Substitutions in a nanobody designed against a protein tyrosine/serine phosphatase

The target is a protein tyrosine/serine phosphatase from Hyphomicrobiales.

Target sequence: MAFNPFRSVKRLLKPYSKAIGGRYRLWRHKLDARAPERIRRRANHVLDYFDLFFMDHHFFRSIYSNRHQIAPGVWRSAQPSPAHIAWLAKRGIKTVVNLRGERDCGSYRLEAEACERHGIRLINFQLQSRMVPRVDVIRQARALFDEIEYPVLFHCKSGADRAGMMSALLMYMKEGQPIEQAAKQLSLKFGHIRSSETGVLDYLFERYLADNTEEPMTFFEWVETRYDPGEIKRGFKPSHWANFVVNRALQRE

Starting nanobody, numbered sequentially along the chain: QVQLVESGGGMVQPGGSLRLSCAASGFPFQYSAMSWVRRAPGKGPEWVSTITGSGGTTSYAESVEGRFTISRDNAKNTLYLQMNSLKPEDTALYYCAKYSPDMYRGKFPYWGQGTQVTVSS

All structures and binding outcomes described here are computed rather than measured.

Step 1. With the starting nanobody as the template, Y99T in CDR3 reduces predicted binding. The tyrosine forms a hydrogen bond with the backbone of target Y172 and rests against target G176, whereas the threonine variant cannot be placed reliably. Threonine also has a hydroxyl, but is probably too short to reach the same partner.

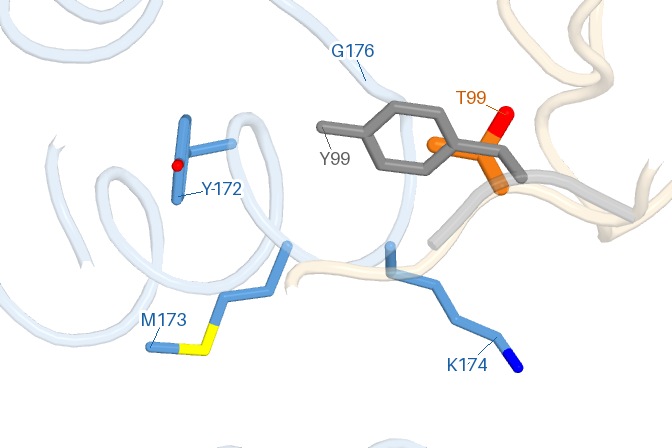
Y99T near target Y172, M173, K174 and G176, with the old side chain in gray, the new one in orange and target residues in blue. These views use one predicted model apiece and draw its polar contacts as dashes; the text goes by what most predictions agree on, which may be fewer bonds.

Step 2. S32D in CDR1 comes out ahead in the prediction. Serine only grazes target K174, while aspartate forms a salt bridge with it. Binder K98 no longer sits close to that lysine, and binder Y31 gains contact with target P151. The benefit plausibly comes from giving the target's positive charge a negative partner in place of a positive neighbor. This variant becomes the template.

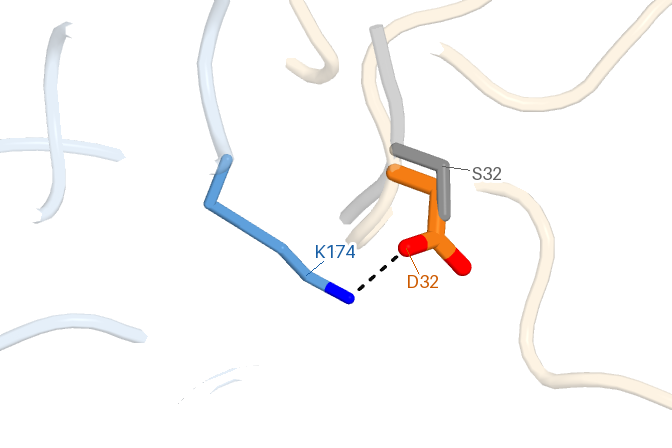
S32D beside target K174.

Step 3. With Y31M in CDR1, computed binding goes down sharply. The tyrosine lies against target loop residues P72, G73, Y150 and P151, and no dependable binding mode emerges with methionine. A flexible chain, although hydrophobic, seems a poor substitute for a flat ring on this surface.

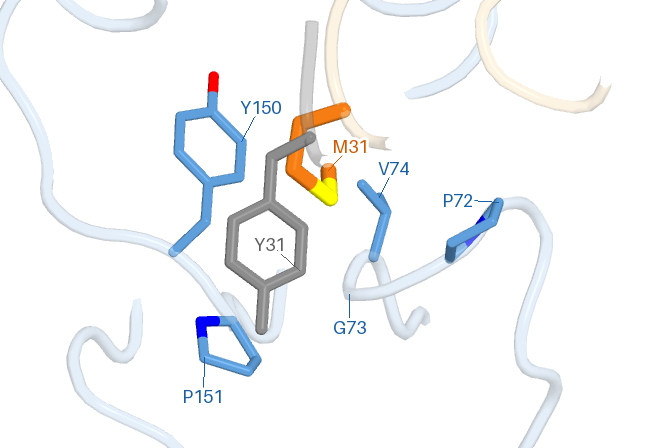
Y31M among target P72, G73, V74, Y150 and P151.

Step 4. P101F in CDR3 is predicted to be strongly deleterious. Proline nestles against target helix residues R142, Y172 and M173, but the phenylalanine variant has no well-defined position on the target. The larger ring may crowd the site, and CDR3 may also need proline's constraint on its backbone.

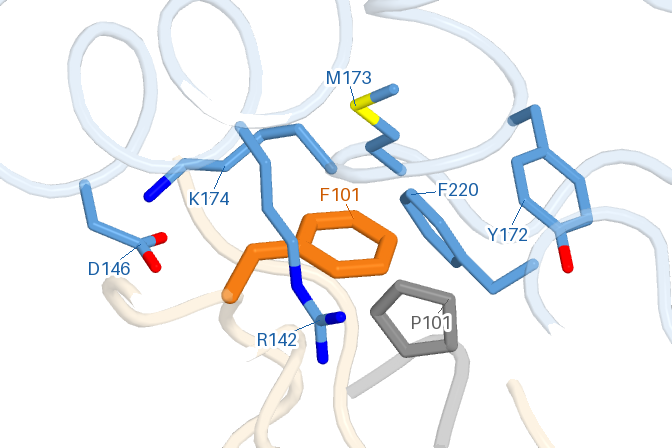
P101F overlaid on the template's pose, near target R142, Y172 and M173.

Step 5. D102Q in CDR3 comes out far behind in the prediction. Aspartate forms a salt bridge with target R142, and with glutamine the modelled complex becomes uncertain. An amide can form hydrogen bonds but is neutral, which suggests that the negative charge matters here.

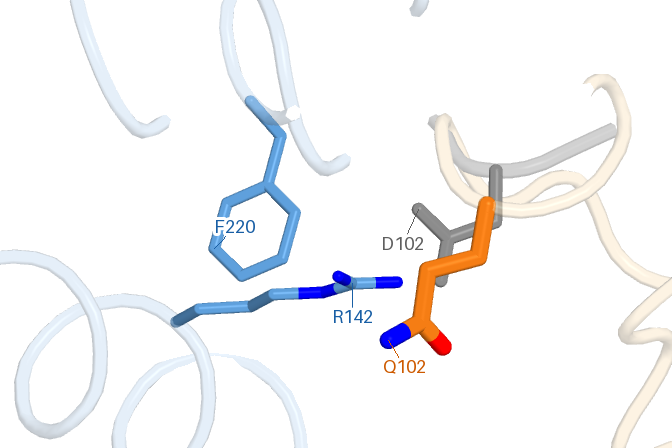
D102Q with target R142 and F220.

Step 6. Predicted binding is greatly reduced by P101W. Proline's fit against target R142, Y172 and M173 gives way to an unreliable placement. As with phenylalanine, the likely difficulty is too much bulk, the loss of a loop-shaping residue, or both.

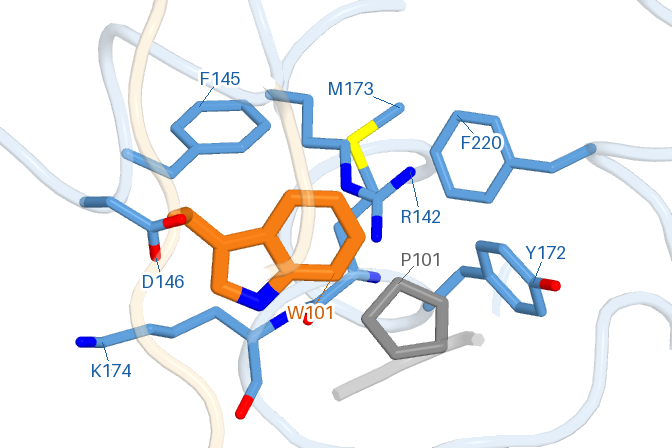
P101W superimposed on the template's pose, near target R142, F145, Y172 and M173.

Step 7. A33Q in CDR1 sends computed binding far down. Alanine's methyl group sits against target E175, and the glutamine variant finds no convincing orientation. There is probably too little room for a longer side chain.

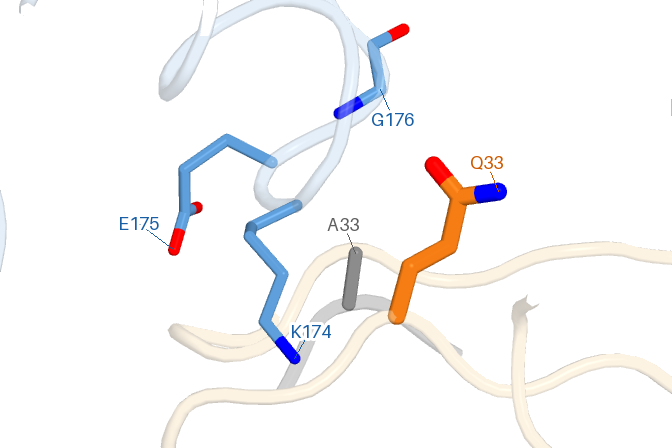
A33Q beside target K174, E175 and G176.

Step 8. R105K in CDR3 is predicted to be about neutral. Arginine touches target T218 and E221. Lysine keeps only the latter contact, while binder Y104 takes up contact with target T218. These shifts may offset one another, and the template keeps its arginine.

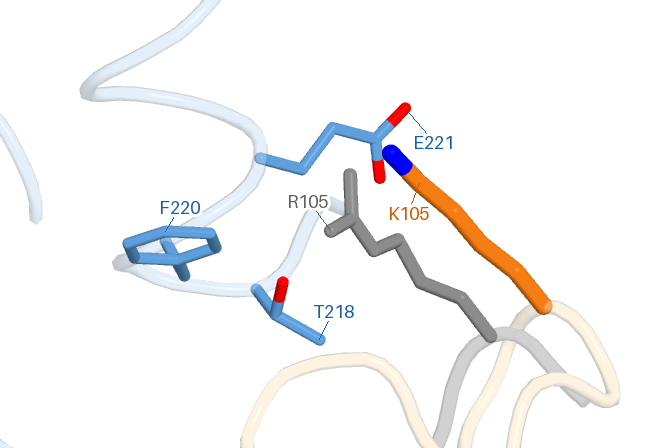
R105K with target T218, F220 and E221.

Step 9. Y31W + G53R, in CDR1 and CDR2, comes out behind in the prediction. In the template, the tyrosine covers target P72, G73, Y150 and P151, and the glycine backbone forms a hydrogen bond with target E175. The double variant's contacts cannot be assigned with confidence. Either larger side chain could disturb the fit, and their effects cannot be separated.

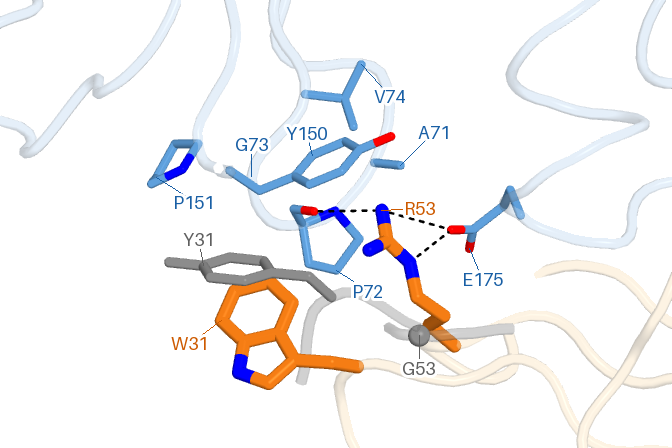
Y31W + G53R near target P72, G73, Y150, P151 and E175.

Step 10. R105N leaves predicted binding essentially unchanged. Asparagine replaces arginine's contacts with target T218 and E221 by a hydrogen bond to that glutamate. A positive charge thus appears unnecessary here, despite the acidic neighbor. The substitution is not carried forward.

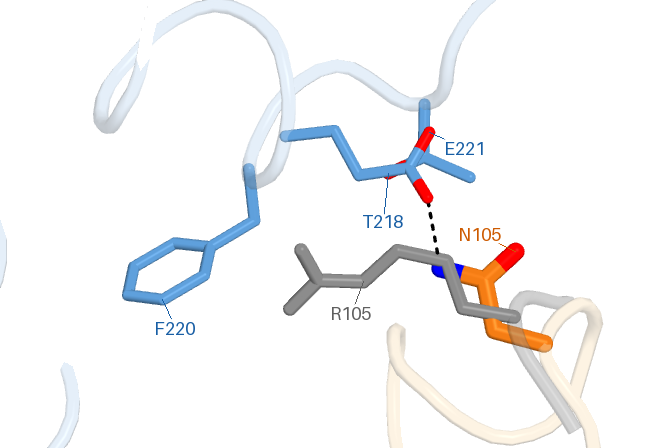
R105N beside target T218, F220 and E221.

Step 11. Computed binding stays about level with Y104H in CDR3. The template's tyrosine has no consistent contact with the target, whereas histidine leans on target T218. The added contact seems to contribute little, and the template is retained.

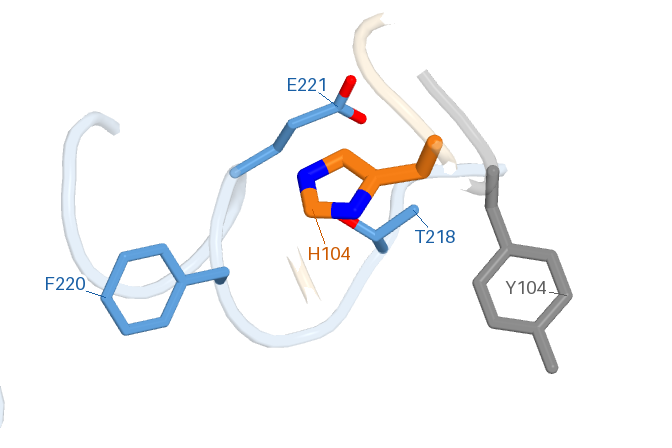
Y104H near target T218, F220 and E221.

Step 12. Y31A is predicted to be highly deleterious. It removes the ring that spans target P72, G73, Y150 and P151, leaving no trustworthy model of the complex. Together with the methionine result, this points to a need for a broad, flat side chain.

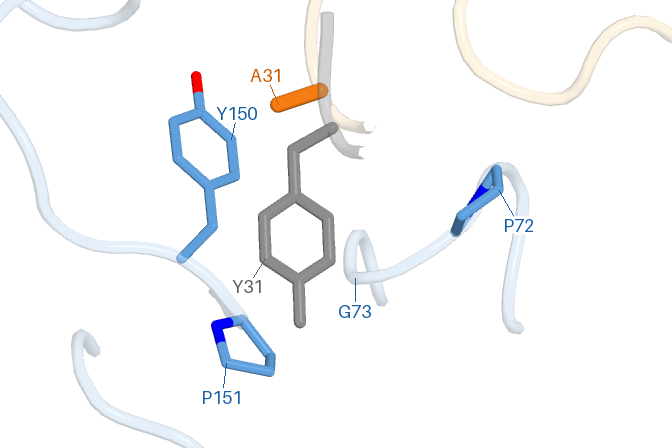
Y31A with target P72, G73, Y150 and P151.

Step 13. Predicted binding is improved by T52S + R105G, in CDR2 and CDR3. Serine touches target E175, as threonine does. Glycine gives up arginine's contact with target E221 and only brushes target T218. These contacts do not explain the gain, and neither substitution can be credited alone. Both enter the template, joining S32D.

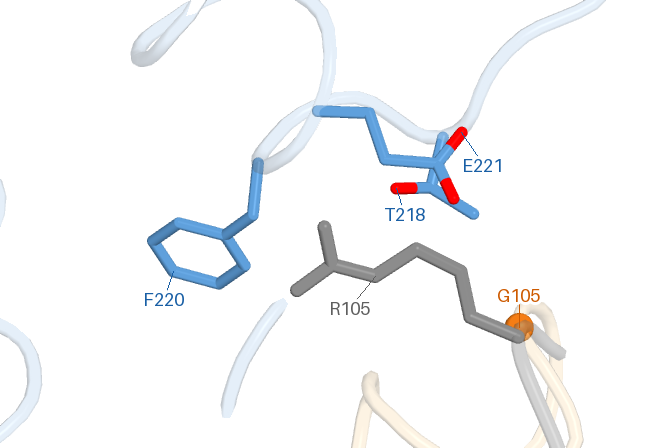
R105G near target T218, F220 and E221.

Step 14. Y31P + Y99H falls far behind the new template in the prediction. Binder Y31 lies across target P72, G73, Y150 and P151, while binder Y99 hydrogen-bonds to the backbone of target Y172 and contacts target M173, K174 and G176. With both replaced, the nanobody's placement is unclear. Proline lacks the aromatic face and histidine has less reach, so either or both may be responsible.

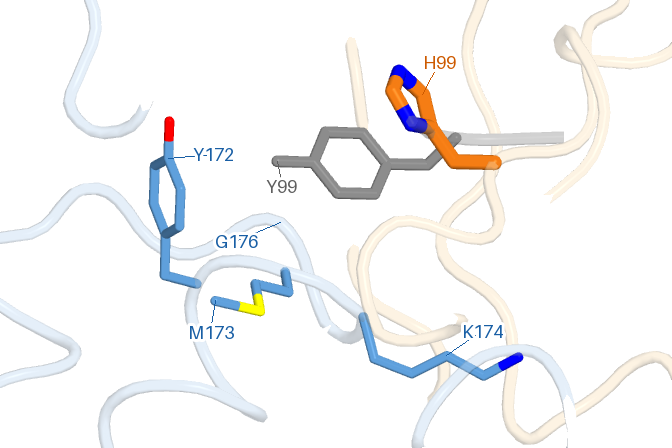
Y99H laid onto the template's pose, with target Y172, M173, K174 and G176.

Step 15. With S52K + D102Q, computed binding goes down steeply. The template's serine contacts target E175 and its aspartate pairs with target R142, but the variant yields no credible arrangement. D102Q alone causes a large predicted loss in step 5 and could account for this one, so little can be inferred about the lysine.

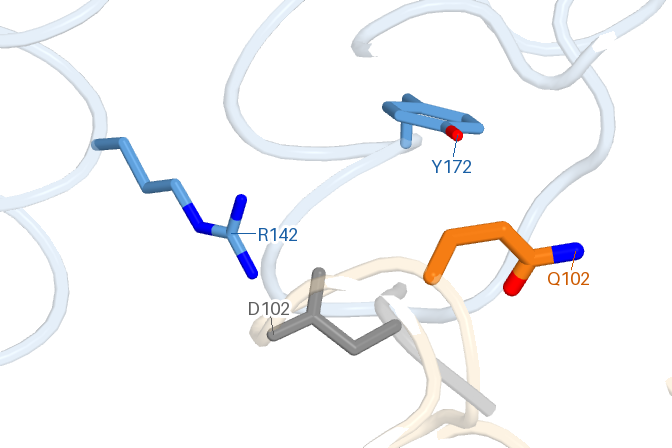
D102Q overlaid on the template's pose, with target R142 and Y172.

Step 16. G53S in CDR2 is predicted to be strongly beneficial. Serine keeps the backbone hydrogen bond to target E175, adds another through its side chain, and touches target P72. Binder Y31 also gains a backbone hydrogen bond to target K174. A small hydroxyl donor appears well suited to the space beside the glutamate, and the substitution joins the template.

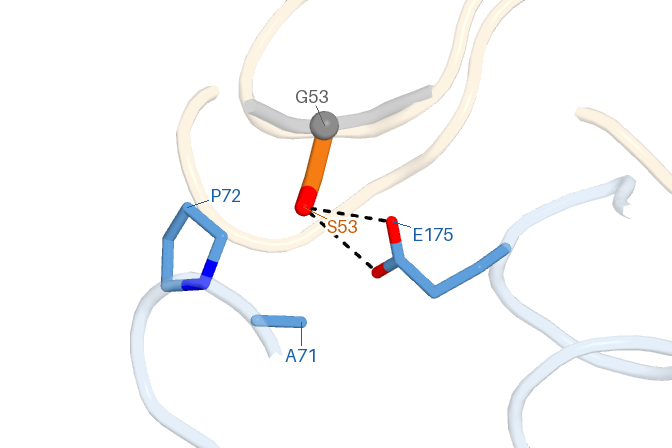
G53S with target A71, P72 and E175.

Step 17. A33D greatly reduces predicted binding. Alanine rests against target E175, whereas the aspartate variant cannot be positioned with any certainty. Repulsion between carboxylates may contribute, but neutral glutamine also fares badly here, so size is the likelier common cause.

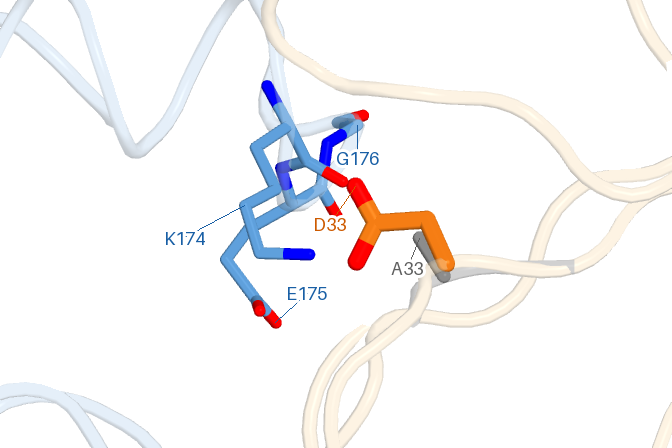
A33D superimposed on the template's pose, near target K174, E175 and G176.

The best design in the series is that of step 16, which carries S32D + T52S + G53S + R105G. It comes out far ahead of the starting nanobody in the prediction, and its interface is modelled with moderate confidence.

Final sequence: QVQLVESGGGMVQPGGSLRLSCAASGFPFQYDAMSWVRRAPGKGPEWVSTISSSGGTTSYAESVEGRFTISRDNAKNTLYLQMNSLKPEDTALYYCAKYSPDMYGGKFPYWGQGTQVTVSS

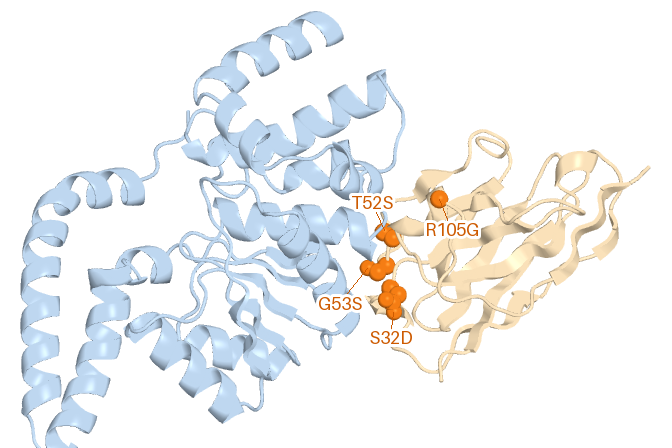
The final complex, with the target in pale blue, the binder in pale orange and the side chains that differ from the start as orange spheres.

Against this target, the predictions favor a binder that surrounds target residues Y172 to G176 and meets the nearby positive charges with acidic side chains. Binder D32 pairs with target K174, and binder D102 with target R142. Two tyrosines are also favored: binder Y31 to cover the target loops at P72 and Y150, and binder Y99 to reach the backbone of target Y172.

Elsewhere the preference is for compact residues. Alanine at binder position 33 and a hydrogen-bonding serine at 53 suit target E175, while proline at binder position 101 fits against the target's helices. The final model also has hydrogen bonds from binder T57 to target Q181 and from binder S100 to target R142, though no step tests them. Binder positions 104 and 105 tolerate the changes tried, and the gain from serine at 52 and glycine at 105 is seen only as a pair. The predictions argue against losing the ring at binder position 31, shortening Y99, enlarging A33, placing a bulky aromatic at 101 or neutralizing D102.